# Reading a nanobody interface on TDSAC_0873

The surface covered by this nanobody lay on the UPF0102 protein TDSAC_0873 from Thermodesulfobium, and it took in one side of a helix, a nearby strand and the loop leaving that strand. The structures and binding changes described here all came from computation, and none was measured.

Target sequence: MSNRDKGNIYESIACNYLIGNGYIVCDRNLSAGVGEIDILAKKDNILVLVEVKGKSSEKFGHPLEFITKNKLLRIKKAYNLLLSQGILPEHEIVRVDLIYFKANSEYVHIIGDDWIL

Starting nanobody: QVKLQESGGGLVQPGGSLRLSCASSVPVSTLYAMGWYRQAPGKQRELVAGIFDTGKLNYADSVKGRFTISRDDAKNTVFLQMNSLTTEDTAVYYCNANLKVGRVINVYWGQGTQVTVSS

Here is the predicted structure of the unmutated complex.
């Protein structure tokens, strides 16, 4: 099973988890500019930009190191471009969450901080 | 850690019923969410039914009206009542629990129980 196939499986598991937890999955693998959003989800008035990561190819550090400052900036740039294009669902709050997969299909969902639009 | 133990699976004829149970090692009232997922051979694990700490319920479209999830705090158990079963419901059914600590939601799984719907 290739790394691309594992990534697709992780994203599918993450989507099923989000749906099971009351999120609406709006889109997947949404590219804009220099950034990409793995899963675009919504719960109530919150738009959630979900990054999916797995233990497939890189050493793992502290949970905060799973989304670097540079990666977060690229996600924010992608969001702002999509927002200016008027294609995002209506929302009042945006945040970035992480779903991180461990070796044996275990995973955690790390809820990010809200940010000002 | 949350440990989950499923029971109640087995062989049943189409149109029949089964009731699955999931016992939790921690009070179910302290969990953010509990639920049932299923996995048929060659397919991804998919949501069947969920129950949140708020009492809100969530069902997959394919089971609405046939399956009912419920929670018994006194027995520390979550149940899945499955009625009007078809061969397409054949799968391993997994209990799932979510424990929220601050901003981290830890996801726990049981070992699974086989449900086979067959003539």
């Amino acid at each position: 099973m290739s790394n691309r196939d594992k990534g697709n499986i992780y994203e599918s598991i993450a989507c099923n988890y989000l749906i099971g937890n009351g999120y609406i999955v709006c889109d997947r693998n949404l590219s804009a500019g220099v950034g990409e959003i793995d899963i675009l989800a919504k719960k109530d008035n919150i738009l959630v930009l979900v990054e999916v990561k797995g233990k497939s190819s890189e050493k793992f550090g502290h949970p905060l190191e799973f989304i670097t400052k540079n990666k977060l900036l690229r996600i924010k740039k992608a969001y702002n471009l999509l927002l200016s294009q008027g294609i995002l669902p209506e929302h009042e709050i945006v945040r970035v969450d992480l779903i991180y997969f461990k070796a044996n299909s275990e995973y955690v969902h790390i809820i990010g901080d809200d940010w000002i639009l | 850690q949350v440990k989950l133990q499923e029971s109640g699976g087995g062989l049943v004829q189409p149109g029949g019923s089964l009731r699955l149970s999931c016992a939790s090692s921690v009070p179910v009232s302290t969990l953010y969410a509990m639920g049932w997922y299923r996995q048929a051979p060659g397919k991804q694990r998919e949501l069947v039914a969920g129950i949140f700490d708020t009492g809100k319920l969530n069902y997959a479209d394919s089971v609405k009206g046939r399956f009912t999830i419920s929670r018994d705090d006194a027995k520390n158990t979550v149940f899945l009542q499955m009625n009007s079963l078809t061969t397409e419901d054949t799968a391993v059914y997994y209990c799932n629990a979510n424990l929220k600590v601050g901003r981290v939601i830890n996801v726990y799984w049981g070992q699974g129980t086989q449900v086979t719907v067959s003539s």

Residues are numbered sequentially along each chain, without an antibody numbering scheme. At the start, the binder's third complementarity-determining loop (CDR3) ran along the target from Y107 to D113, while framework and CDR2 residues met the target helix between N16 and N21. Each candidate carried replacements in the binder and was compared with the running best, initially the starting nanobody.

## The base of CDR3 and the target helix

With the running best as the baseline, N to Y at position 98 sharply lowered predicted affinity. Binder N98, in CDR3, had made a hydrogen bond to target N21, and with tyrosine there the binder could not be placed reliably. A bulky ring may have been a poor substitute for a small amide that can both donate and accept hydrogen bonds.

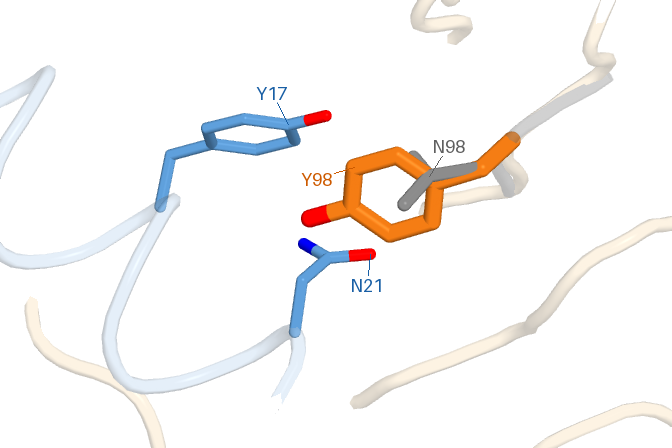
N to Y at position 98 is laid onto the earlier pose, with the old side chain in gray, the new one in orange and target Y17 and N21 in blue. Only one of the repeated predictions is pictured each time, with dashes for its possible hydrogen bonds; the text counts only contacts that most of the models share.

According to the prediction, Y to T at position 32 with V to S at position 107 made the binder about as good as before at holding the target. In CDR1, binder Y32 had grazed target N21 and K43, whereas threonine grazed only N21. In CDR3, binder V107 had rested against target Y17 and Y107. Serine lost Y17 but stayed against Y107 and hydrogen-bonded to its backbone. Framework and CDR2 contacts along the helix also shifted, so gains may have offset losses. Neither replacement was kept.

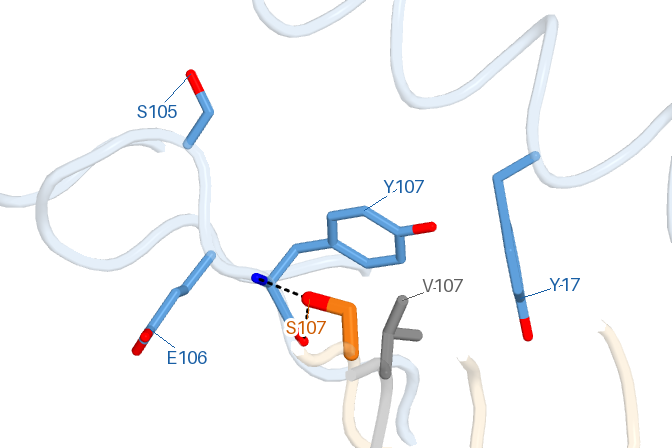
V to S at position 107 is shown with target Y17, S105, E106 and Y107.

N to K at position 98 greatly weakened modelled binding. Where asparagine had bonded to target N21, lysine left no dependable complex to inspect. Its long, charged side chain cannot accept a hydrogen bond, which may have mattered here.

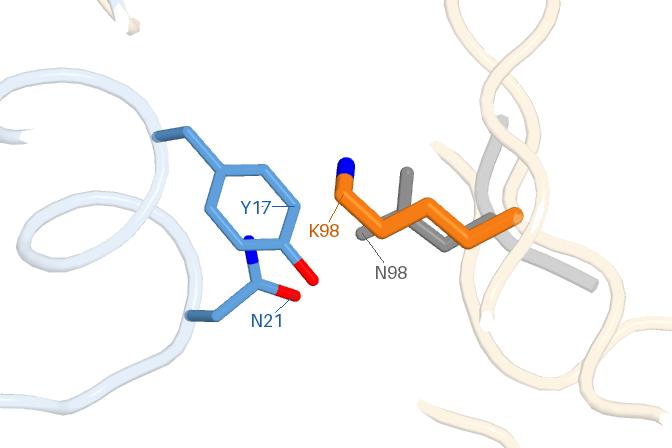
N to K at position 98 appears beside target Y17 and N21.

## CDR3 along the target strand and loop

V to Y at position 104 with V to F at position 107 was computed to be a large impairment. Binder V104 had only skimmed target V108 and H109, while binder V107 had sat against target Y17 and Y107. The candidate had no trustworthy bound arrangement. Crowding by the aromatic rings was plausible, but neither replacement could be blamed alone.

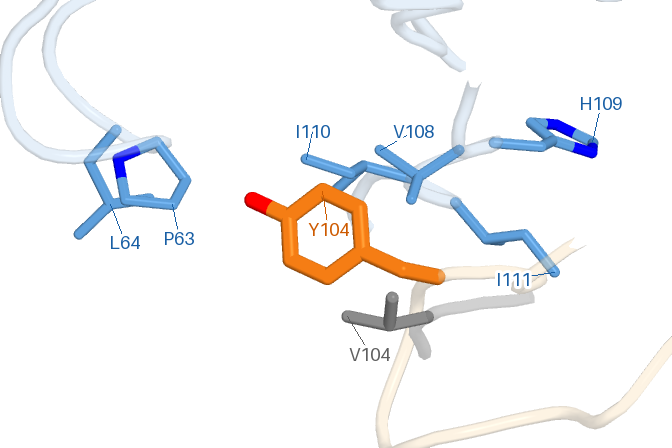
V to Y at position 104 is laid onto the earlier pose among target P63, L64, V108, H109, I110 and I111.

The binder bearing I to R at position 105 was predicted to stick far worse than the running best. Binder I105 had paired its backbone with target H109, as neighboring strands in a sheet do, and laid its side chain against H109 and I111. With arginine, the binder's placement became uncertain. A flexible, charged side chain probably could not reproduce that compact hydrophobic fit.

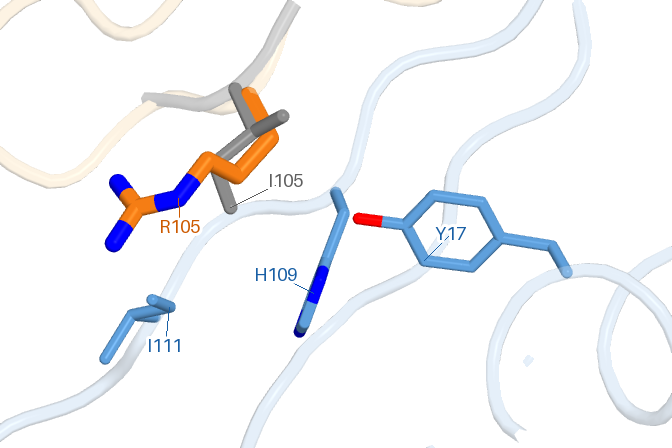
I to R at position 105 is shown near target Y17, H109 and I111.

Relative to the running best, R to H at position 103 lowered computed affinity. Binder R103 had paired its backbone with target I111, leaned on I111 and D113, hydrogen-bonded to the backbone of G112 and formed a salt bridge with D113. The histidine candidate gave no reliable structure. Being shorter and mostly uncharged, histidine likely lacked the reach and charge that suited this acidic loop.

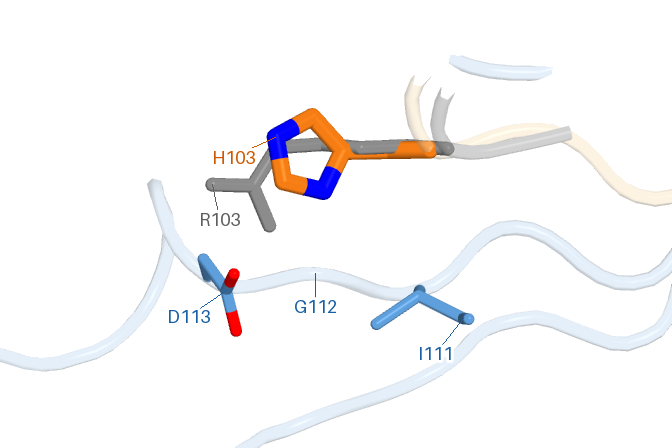
R to H at position 103 appears with target I111, G112 and D113.

In the prediction, R to W at position 103 with I to L at position 105 made the binder much worse at holding the target. The original residues had gripped target H109, I111, G112 and D113, and no clear binding position emerged without them. Tryptophan cannot form a salt bridge, and leucine branches differently from isoleucine, but their separate costs remained unknown.

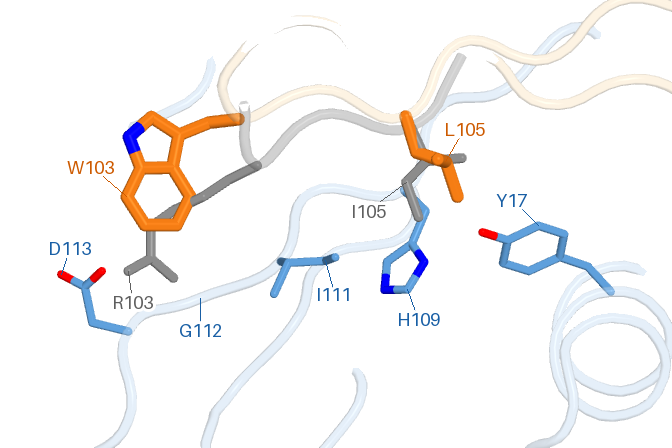
R to W at position 103 and I to L at position 105 are laid onto the earlier pose beside target Y17, H109, I111, G112 and D113.

## CDR1 and the length of CDR3

M to A at position 34 had essentially no effect on predicted binding. Neither side chain at this CDR1 position made lasting contact with the target, which fitted the result. Methionine stayed.

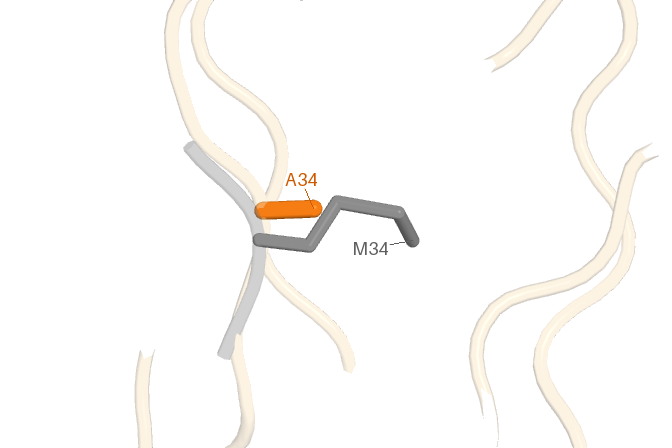
M to A at position 34 is shown with no target residue close enough to draw.

V to I at position 107 came out as a large predicted improvement. Isoleucine preserved valine's contacts with target Y17 and Y107 and also reached target V108. Elsewhere, binder Q44 gained a hydrogen bond to target N16, and binder W109 lost its contact with target Y107. One extra carbon probably filled the space between helix and strand more fully while keeping the branched, hydrophobic shape. This candidate became the running best.

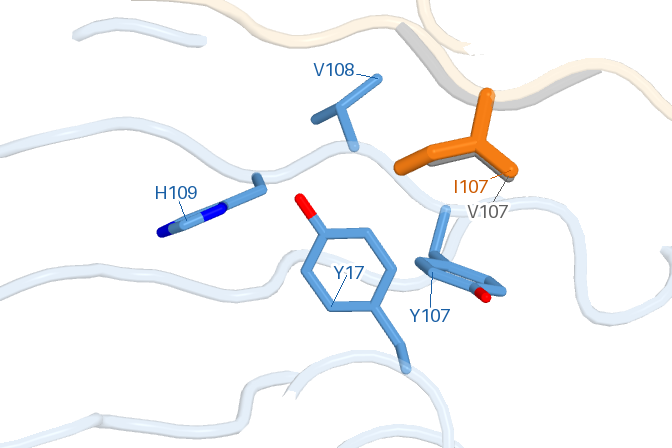
V to I at position 107 is shown among target Y17, Y107, V108 and H109.

The binder bearing K to G at position 100 and R to G at position 103 was expected to stick far worse than the running best. Binder K100 had merely brushed target I111, whereas R103 had engaged target I111 through D113. The new complex could not be modelled with confidence. Losing the salt bridge and loosening CDR3 with glycines were both possible causes, and this pair did not separate them.

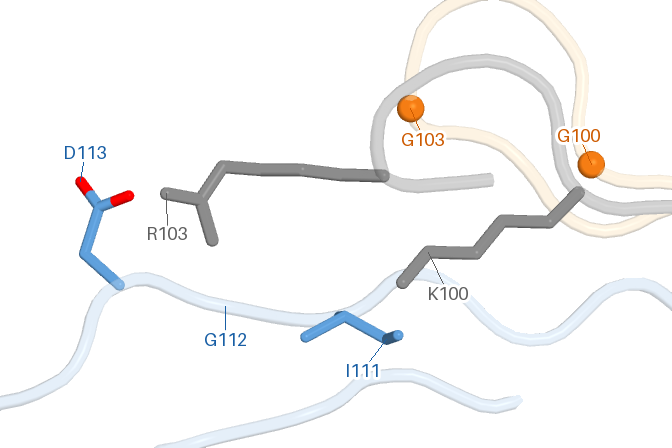
K to G at position 100 and R to G at position 103 are laid onto the earlier pose near target I111, G112 and D113.

Against the running best, A to F at position 33 with V to I at position 104 raised predicted affinity. Binder A33 had lightly touched target N21, and phenylalanine brushed G20 as well. Binder I104 skimmed target V108, H109 and I110, just as valine had in the running best. These faint contacts did not explain the gain or assign it to either replacement. Both were carried forward.

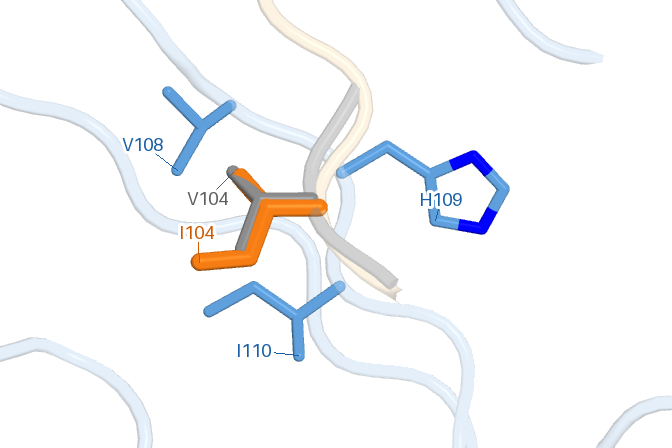
V to I at position 104 appears beside target V108, H109 and I110.

## Around the end of the target helix

According to the prediction, Y to R at position 32 made the binder worse at holding the target. In the current running best, binder Y32 hydrogen-bonded to target K43, whereas arginine found no stable partner. Besides losing that bond, the replacement may have brought a positive charge unfavorably near the lysine.

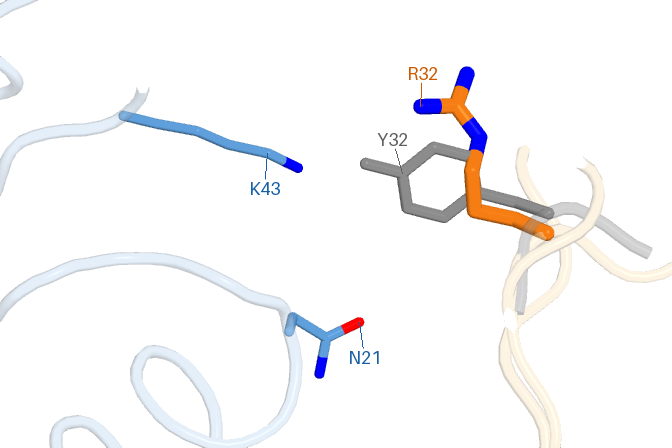
Y to R at position 32 is shown with target N21 and K43.

N to V at position 98 severely weakened computed binding. Valine has no polar side-chain group, and the hydrogen bond to target N21 disappeared. Binder N58 also lost its bonds to the backbone of target I19 and G20. New contacts between binder residues 107 to 109 and target S105 to Y107 did not compensate, suggesting that attachment to the helix was hard to replace.

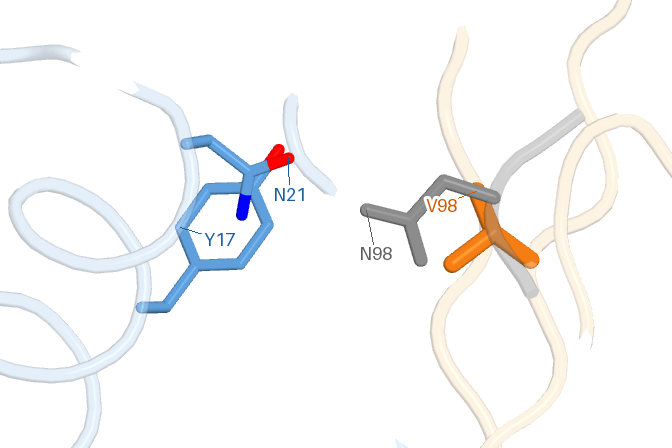
N to V at position 98 appears near target Y17 and N21.

N to Q at position 98 was a predicted improvement. Glutamine kept the hydrogen bond to target N21, offering the same amide on a side chain one carbon longer. Set beside tyrosine, lysine and valine, it suggested that this site preferred a neutral amide. The extra reach may have eased the bond's geometry, though the contacts themselves did not reveal the advantage. This candidate became the running best.

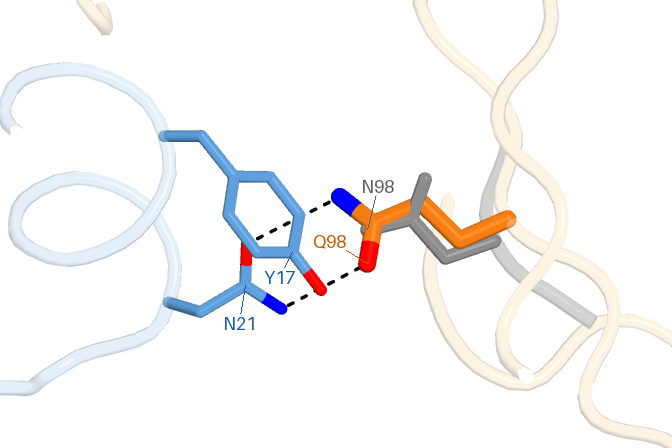
N to Q at position 98 is shown beside target Y17 and N21.

The binder bearing F to V at position 52 and I to S at position 107 was modelled as sticking far worse than the running best. In CDR2, binder F52 had pressed against target N21, but valine only grazed G20 and N21. Serine gave up isoleucine's fit against target Y17, Y107 and V108 for a faint touch on Y107. Although binder Q98 gained contact with target Y17, both smaller side chains lost packing, and either could have contributed.

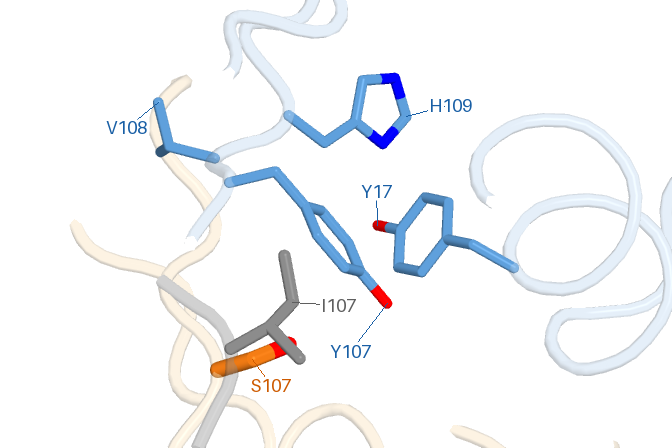
I to S at position 107 is shown with target Y17, Y107, V108 and H109.

With the running best as the baseline, Y to I at position 32 left predicted affinity about level. Binder Y32 now only brushed target N21 and K43, and isoleucine made no persistent contact. Elsewhere, binder I104 settled against target V108, and binder W109 against target S105. Tyrosine thus seemed dispensable here, consistent with charge having been arginine's difficulty. The replacement was not kept.

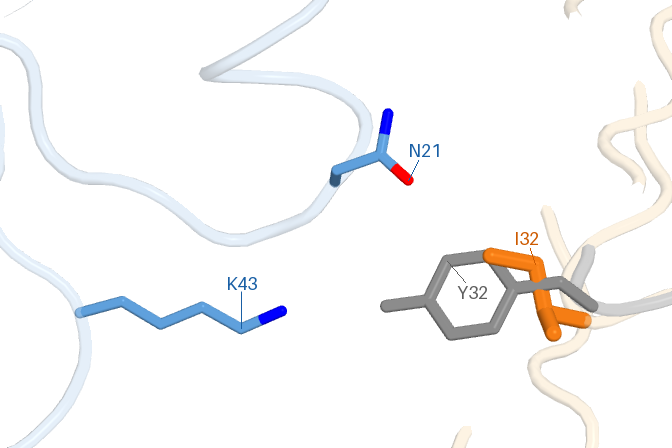
Y to I at position 32 appears with target N21 and K43.

## The whole interface

The best design overall carried A to F at position 33, N to Q at position 98, V to I at position 104 and V to I at position 107. It was predicted to bind far better than the starting nanobody, and its interface was modelled with confidence.

Final nanobody: QVKLQESGGGLVQPGGSLRLSCASSVPVSTLYFMGWYRQAPGKQRELVAGIFDTGKLNYADSVKGRFTISRDDAKNTVFLQMNSLTTEDTAVYYCNAQLKVGRIINIYWGQGTQVTVSS

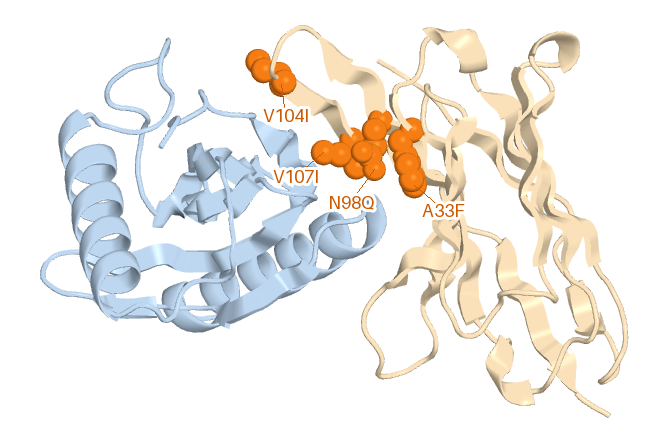
The whole final complex shows the target in pale blue and the binder in pale orange, with side chains that differ from the start as orange spheres.

Along the target's strand and loop, the predictions favored a CDR3 that paired backbone to backbone and added well-fitted side chains. They preferred a long, positive arginine at binder position 103 for target D113, isoleucine at 105 against target H109 and I111, and isoleucine at 107 against target Y17, Y107 and V108.

At the helix, they favored a neutral amide at binder position 98, preferably glutamine, bonded to target N21. Binder F52 also rested on N21, while binder R45, L47 and N58, never replaced, contacted target N16 and G20. Binder F33 and I104 were favored as a pair, and positions 32 and 34 tolerated some change.

The predictions argued against tyrosine, lysine or valine at binder position 98, arginine at 32 or 105, and giving up arginine at 103. They also disfavored aromatic rings at 104 and 107 together, and shrinking 52 and 107 together.